Designing a minibinder against a bacterial mannose-6-phosphate isomerase

A site built mostly from loops, with prolines and leucines lying close to a run of aspartates, poses a mixed chemical problem: a binder must cover nonpolar surface while accommodating charged side chains and exposed backbone. Here that site belongs to a bacterial protein annotated as a predicted mannose-6-phosphate isomerase, and the binder is a helical protein of 66 residues. Nothing is measured: every structure is computed, and each effect comes from comparing modelled interfaces.

Target sequence: MPDGTIAKTPAQAGQAPASEAQDWRNNGIKVVKAGARSCDTPETLGMNREVAISGSRNGSQHLWAGTNLIRPGHPTGPHHHGALESIIYVVRGHALMRWGSRLEFITEAKAGDFMLVPPYLPHQELNASDTEDLHCVLVRSGTEEVIVNLDDLDIVDEPEWIRPE

Starting binder: QKGRIYSVKEQIKIMKKVMKYKKAVKTEEAKKAINKIAQEGWDTGLYSVETLDKLFEEILKADQEQ

The two are predicted to dock like this:
């Protein structure tokens, strides 16, 4: 049994930051309407990204969020997001995801599925459908978008399937 | 006229071509031209793989003449 005195650093997990004159009316929930998203974001071939939430746009402190649309039959450019982790949620459609330094692995995700993309991972989103758009929500672990388009990968023709769990 | 929809296998081959030509050209202007031509092909649906290849070769040739 430890002694009757417990020395603790003040726990930060349950405490608000020290500098709050909190004005929840003016610092509350911010809604970005669907028509107010912006295409002012770095481009990748075949991908139609729109930003909704970022540090510069709405004062987000830890997150970036947006959407992506890939039309049927449109090839897309491979890329990574530097040190950022990303979550991709499939709103509608059928995604194929290739990854690796030669895009040698592939998996799939459908409407309702989430995908985790680790930092620095070369990857490519493909629309598996030849008739339906692929629509995704994107969230990244930083306040601004980081996209590094990859111009010179030596990609394989036949990637290895990795089954979703 | 119909818009072309590339199969997944065709998309992989097309992207290999895009990256091959981007690696071969020397200038950023040529890389941007490759992207522009590719995007026009996706948007219009009118470029065959053979047409893309020809257009990319023209960009490479022009770039090499610098």
């Amino acid at each position: 049994m430890p002694d009757g005195t417990i020395a603790k650093t003040p726990a930060q997990a349950g405490q608000a930051p020290a500098s709050e004159a909190q004005d929840w009316r003016n610092n509350g929930i911010k809604v970005v309407k669907a028509g107010a998203r912006s295409c002012d974001t770095p481009e990748t071939l075949g991908m139609n990204r729109e930003v909704a939430i970022s540090g510069s746009r709405n004062g987000s402190q830890h997150l970036w969020a947006g959407t992506n649309l890939i039309r049927p039959g449109h090839p897309t450019g491979p890329h990574h997001h530097g040190a950022l982790e990303s979550i991709i949620y499939v709103v509608r459609g059928h995604a194929l995801m290739r990854w690796g330094s030669r895009l040698e692995f592939i998996t799939e995700a459908k409407a309702g599925d989430f995908m985790l993309v680790p930092p620095y991972l070369p990857h490519q989103e493909l629309n598996a459908s030849d008739t339906e758009d692929l629509h995704c929500v994107l969230v990244r672990s930083g306040t601004e978008e980081v996209i590094v388009n990859l111009d010179d990968l030596d990609i394989v023709d036949e990637p290895e399937w990795i089954r979703p769990e | 006229q119909k818009g072309r929809i590339y199969s997944v296998k065709e998309q992989i081959k097309i992207m290999k071509k895009v990256m091959k030509y981007k690696k071969a050209v020397k200038t950023e202007e040529a890389k941007k031209a490759i992207n522009k031509i590719a995007q026009e092909g996706w948007d219009t649906g009118l470029y065959s793989v053979e047409t893309l290849d020809k257009l990319f070769e023209e960009i490479l040739k022009a770039d090499q003449e610098q």

The binder's first helix runs from the target's L96 and R98, across its P75, to its acidic loop around D151 to D157. The second helix meets the target's L45, H74 and P75. Each round makes three replacements in the binder and is judged against the parent sequence, the best design up to that point.

What happens in round 1, when the first helix takes V8→N and M15→K and the second takes K31→Y? The combination is predicted to be severely damaging. In the parent sequence, V8 rests on the target's L96 and M15 on its P75 and T76, while K31 only grazes its D151. Putting polar groups at nonpolar contacts is a plausible cause, but the variant has no reliable pose to inspect.

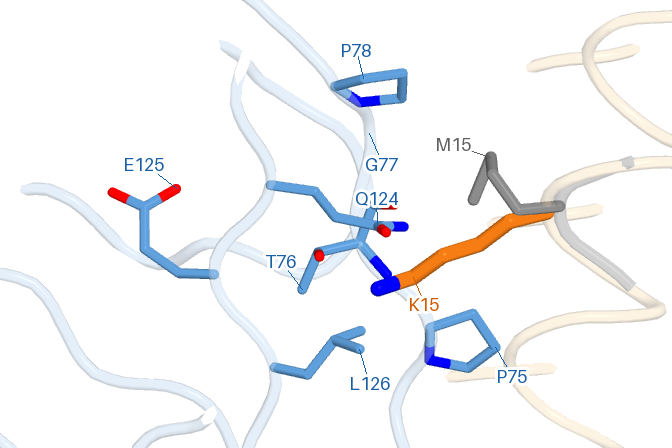
M15→K near target P75, T76 and Q124, with the variant laid onto the earlier design's pose; the old side chain is gray, the new one orange and target residues blue. Only one of the repeated predictions is pictured each time, with dashes for its possible hydrogen bonds; the text counts only contacts that most of the models share.

How does round 2 fare with V8→Y, M15→D and K22→R? A large loss is predicted, and the binder finds no convincing placement. Arginine could in principle keep K22's salt bridge to the target's D151. The likelier problems are a bulky ring where valine meets target L96 and a short acid where methionine covers target P75.

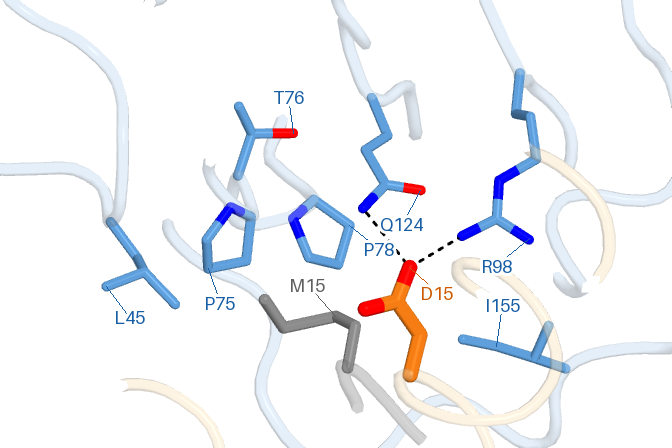
M15→D with target P75, T76 and P78.

What follows from I12→V, K22→Y and D43→L in round 3? These are predicted to be highly damaging, leaving the pose uncertain. Valine shortens the side chain lying against the target's R98, and tyrosine cannot supply the positive charge that pairs with its D151. D43 hardly reaches target H74, so it has little direct contact to lose.

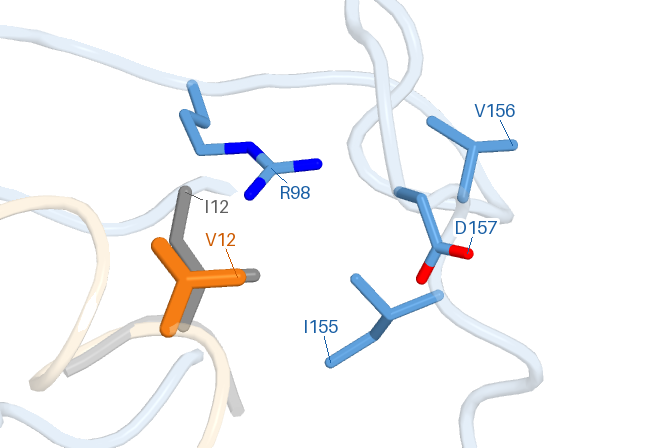
I12→V with target R98, I155 and D157.

Round 4 brings I5→V, W42→F and Q64→E; how does it compare? The set is predicted to be advantageous and becomes the parent sequence. V5 keeps the loop's contacts with target P72 and D130, and E64 has no steady partner. F42 gives up tryptophan's hydrogen bonds to target H74 and P75, but still lies against both and adds L45. Binder M15 gains target I155 and binder Q39 gains L45, while Y6 and I14 come away from P75. The smaller ring may let the helices settle better, though no replacement is tested alone.

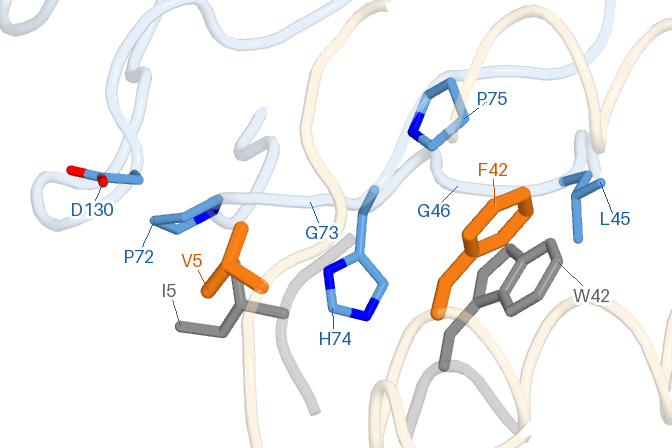
W42→F and I5→V with target L45, P72, H74, P75 and D130.

What do V8→A, K22→Y and F42→L do in round 5? The prediction is heavy damage, with no dependable binding mode. Alanine offers the target's L96 less surface, leucine removes the flat ring beside its P75, and tyrosine again forfeits the charge pair with its D151. Any of these could contribute.

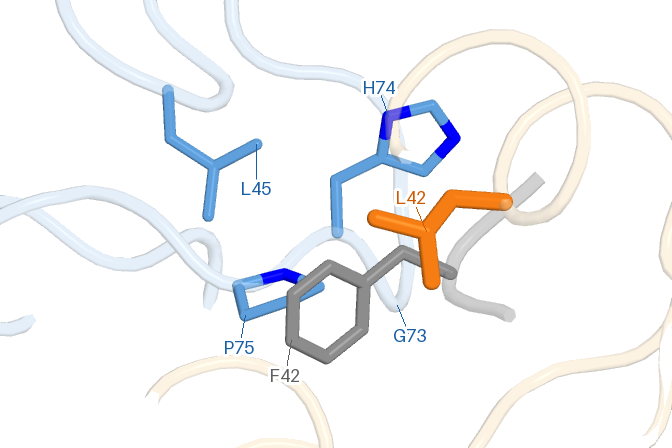
F42→L with target L45, H74 and P75.

In round 6, what is the effect of V5→R, M15→S and D43→Q? They are predicted to be very damaging. R5 hydrogen-bonds to the backbone of target P72 but leaves D130, and Q43 remains at the fringe of target H74. S15 trades methionine's packing on target P75 and I155 for hydrogen bonds to Q124 and the T76 backbone. The new bonds apparently cannot make up for lost nonpolar cover.

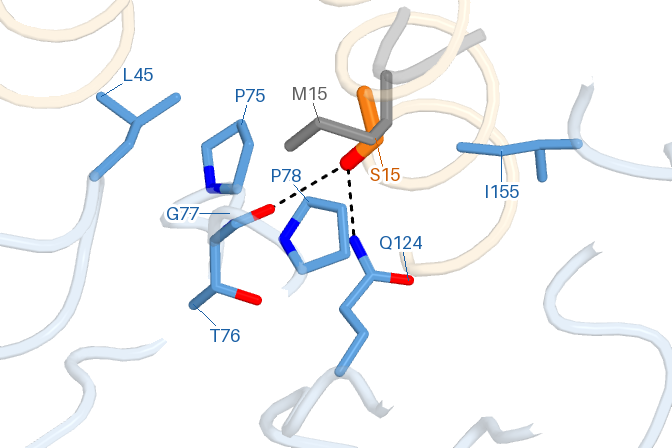
M15→S with target P75, T76, Q124 and I155.

Where do V5→M, I12→L and Q39→L take the design in round 7? Substantial damage is the predicted result. M5 shifts from target D130 to G73, and L12 keeps target R98 while adding L126. L39 still touches target L45 but cannot make glutamine's hydrogen bond to H74, and binder M15 loses target I155. These modest shifts do not clearly explain so large a drop.

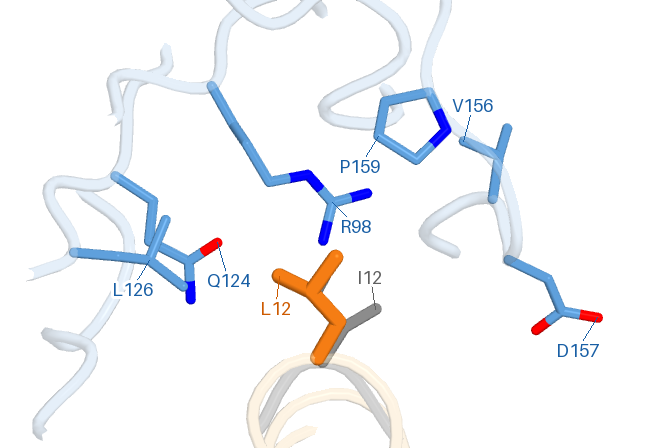
I12→L with target R98, L126 and D157.

How does the first helix respond to Q11→L, I12→W and K16→N in round 8? The trio is predicted to be strongly damaging. L11 keeps target G73 and P75, but W12 leaves target R98 for I106 and P159. N16 reduces the salt bridge with target D157 to a hydrogen bond, and binder M15 again loses target I155. A misfitting ring and a weaker charge attraction are both reasonable suspects.

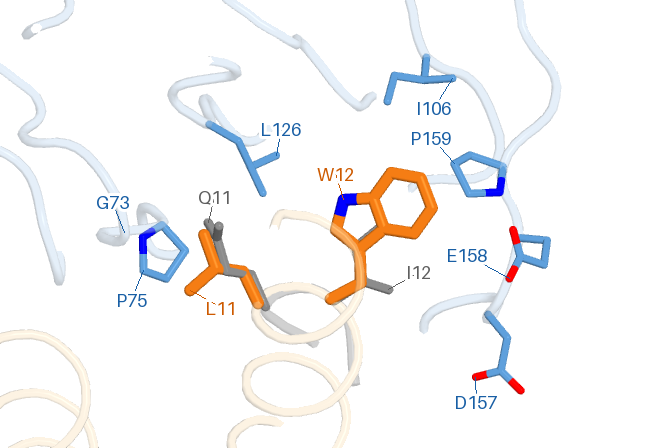
I12→W and Q11→L with target G73, P75, I106 and P159.

What comes of I12→M, M15→K and F42→I in round 9? This variant is predicted to suffer major damage, and its docking is unresolved. The parent's M15 and F42 both cover the target's P75, so a charge at one and no ring at the other may undermine that patch. Methionine also removes the branched shape that sits against target R98.

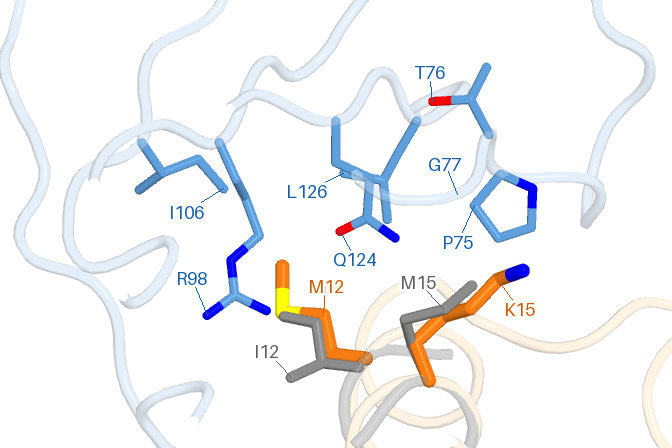
M15→K and I12→M with target P75, T76 and R98.

Round 10 combines M19→Q, V25→A and D43→E; what results? The replacements are predicted to be advantageous, and all pass into the parent sequence. Q19 keeps methionine's contacts with target P78 and D151, exchanges L153 for I155, and hydrogen-bonds to the L150 backbone. E43, one carbon longer than aspartate, forms a salt bridge with target R71 and lies against H74. A25 makes no lasting contact. Both new polar interactions probably help, but their shares cannot be separated.

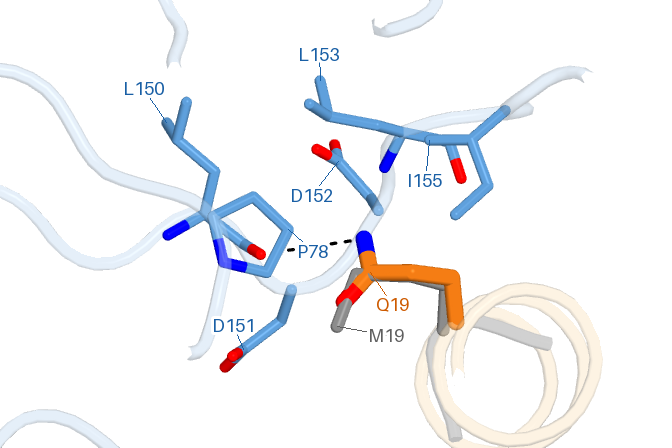
M19→Q with target P78, L150, D151 and I155.

What about T27→S, F42→W and L55→K in round 11? Together they are predicted to be damaging. In this parent F42 packs only on target P75; tryptophan adds L45, H74 and a backbone hydrogen bond to H74. However, binder E43 loses its salt bridge to target R71, and binder Q39 leaves target L45. The larger ring may disturb its neighbours, although positions 27 and 55, which lack steady target contacts, could act through the fold.

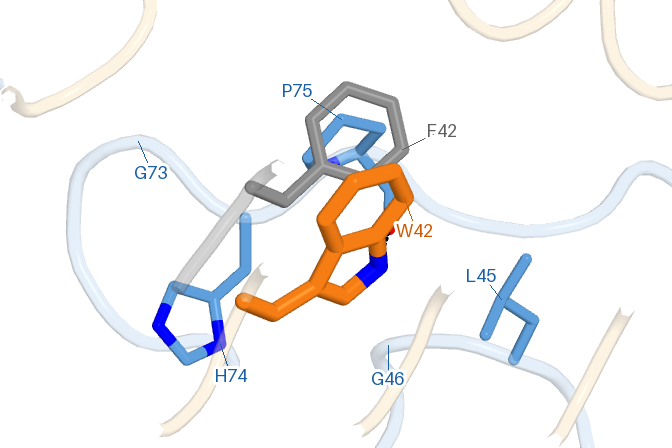
F42→W with target L45, H74 and P75.

How do V8→A, Q11→Y and I12→F perform in round 12? The predicted damage is severe, and no trustworthy pose emerges. The side chain facing target L96 shrinks, while rings replace Q11, beside target G73 and P75, and I12, now against target R98 and D157. This probably reshapes the helix face too much.

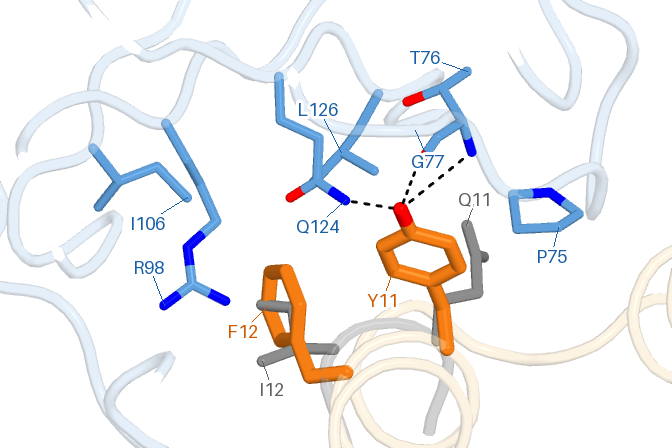
Q11→Y and I12→F with target P75, R98 and L126.

What does round 13 yield with V5→A, I12→T and K22→R? It is predicted to be deeply damaging. R22 preserves the salt bridge to target D151, but A5 loses target P72 and only brushes G73 and D130. T12 swaps packing for a hydrogen bond to target R98. Binder K16 loses packing on target D157 and Q19 on P78, though M15 gains contacts. Reduced nonpolar bulk at 5 and 12 is the likelier explanation.

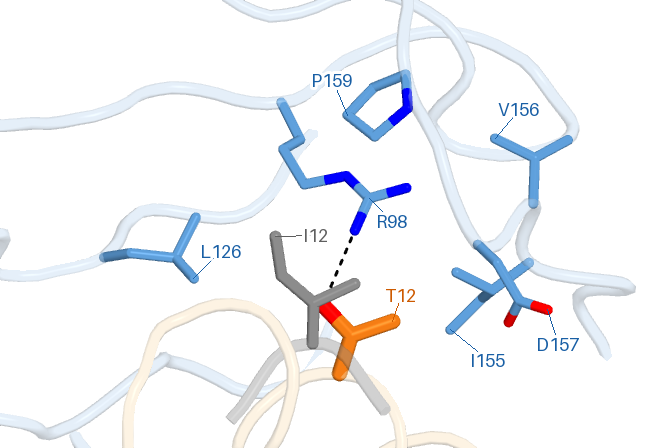
I12→T with target R98, I155 and D157.

Round 14 introduces V5→T, Q11→F and K16→H; what is the effect? Again the change is predicted to be very damaging, with the binder's position left in doubt. Threonine adds polarity beside target P72, and phenylalanine adds bulk beside G73 and P75. Histidine, short and mostly neutral, is probably a poor substitute in lysine's salt bridge to target D157.

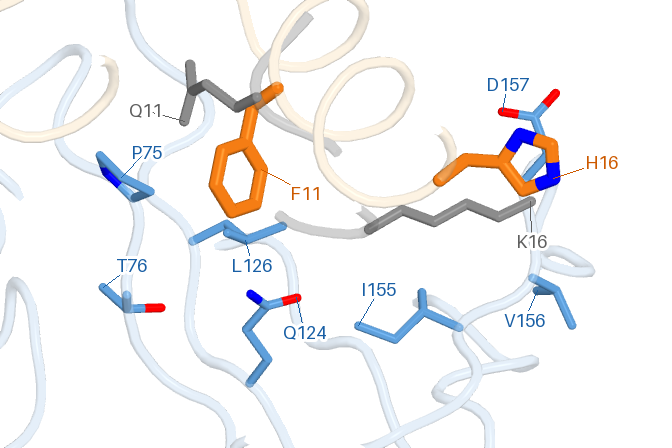
Q11→F and K16→H with target P75, I155 and D157.

What happens with Y6→H, V8→L and F42→E in round 15? Extensive damage is predicted, and no pose is credible. Y6 only skims the target's G73, so suspicion falls more on a longer side chain at its L96 and on a carboxylate replacing the ring against its P75.

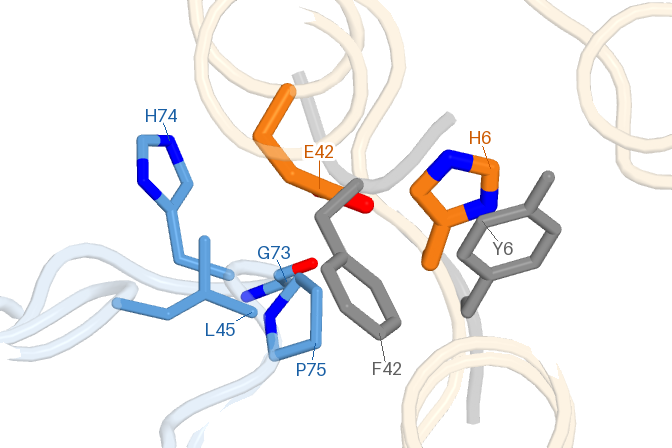
F42→E and Y6→H with target G73, H74 and P75.

How does round 16 turn out with V5→I, Q19→N and E43→D? The set is predicted to be damaging. I5 touches the same target residues as valine. N19 hydrogen-bonds to the backbone of target L153 instead of L150 and loses P78 and D151, while D43 no longer pairs with target R71. Binder K23 gains a salt bridge to target D154, but the result suggests that reach matters at 19, 43 or both.

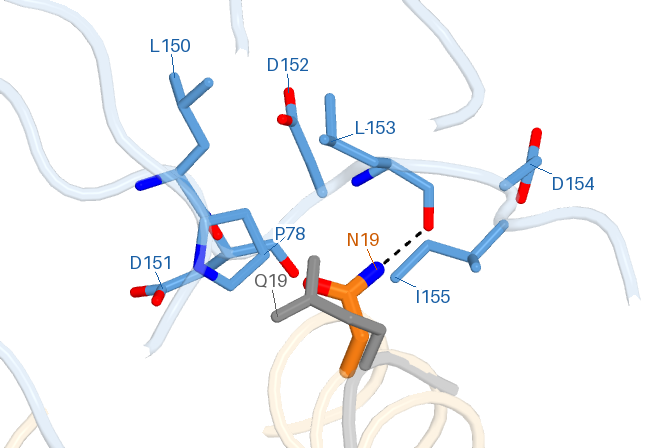
Q19→N with target P78, L150, L153 and I155.

In round 17, what do Q19→L, F42→M and E43→K produce? A damaging effect is predicted. L19 retains glutamine's packing but cannot hydrogen-bond to target L150, and K43 gives up the salt bridge to target R71. M42 spreads across target L45, G46, H74 and P75, yet this broader contact seems not to offset the lost polar interactions.

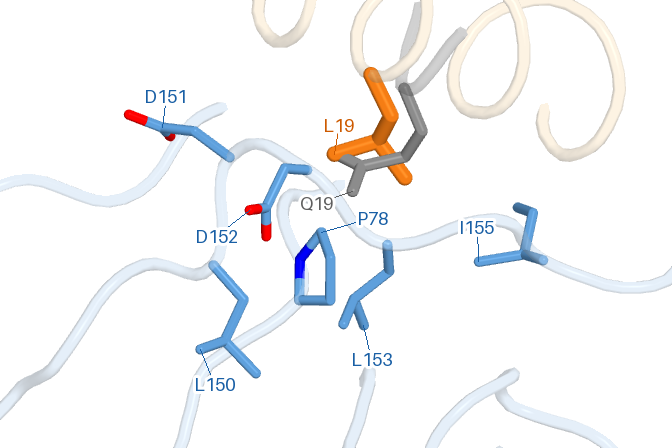
Q19→L with target P78, L150, D151 and I155.

And how do Q11→E, K16→V and Q39→M fare in round 18? They are predicted to be damaging. E11 adds a hydrogen bond to the backbone of target G73, and M39 stays on target L45. V16 still touches target I155 and D157 but has no charge for the salt bridge. Binder V5 also leaves target P72 and D130, and I12 leaves R98, suggesting that this end of the binder loosens.

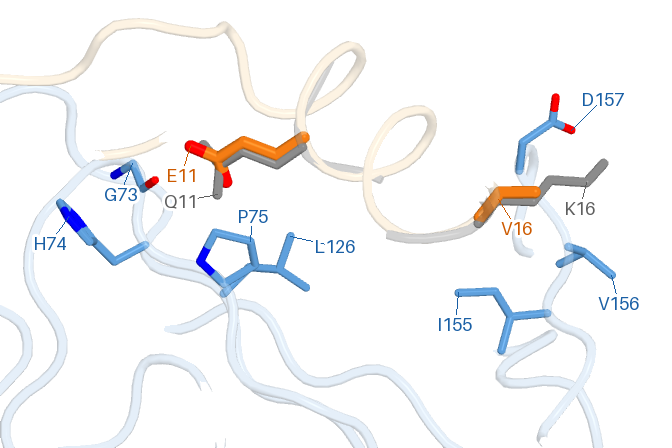
Q11→E and K16→V with target G73, P75, I155 and D157.

The best design overall comes from round 10 and carries I5→V, M19→Q, V25→A, W42→F, D43→E and Q64→E. Its interface is modelled with confidence and is predicted to be much better than the starting one.

Final binder: QKGRVYSVKEQIKIMKKVQKYKKAAKTEEAKKAINKIAQEGFETGLYSVETLDKLFEEILKADEEQ

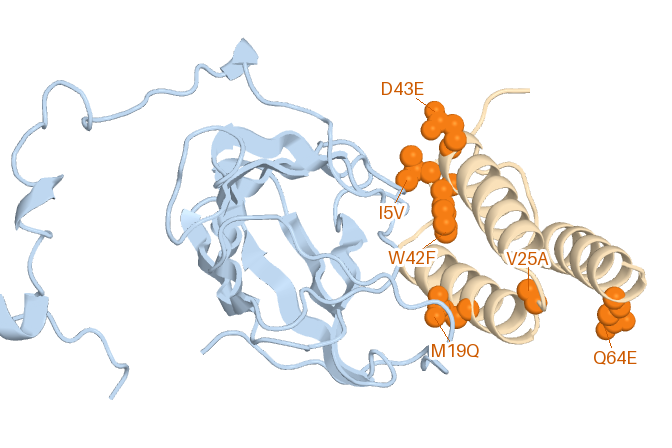
The whole final complex, with the target pale blue, the binder pale orange and side chains that differ from the start as orange spheres.

For this target, the predictions favor well-fitted nonpolar side chains on the binder: V5 at target P72, V8 at L96, I12 along R98, and M15 and F42 over P75. They favor positive charges at binder positions 16 and 22, facing target D157 and D151, and a glutamate at 43 long enough to reach target R71. Glutamine suits binder positions 11, 19 and 39, with Q19 both packing and hydrogen-bonding to the acidic loop's backbone.

They disfavor polar or charged residues at 15, size changes at 8, rings at 11 or 12, non-aromatic residues at 42, and removal of the salt bridges. Because replacements always come in groups, each preference is an inference, and whether any of these designs binds remains unknown.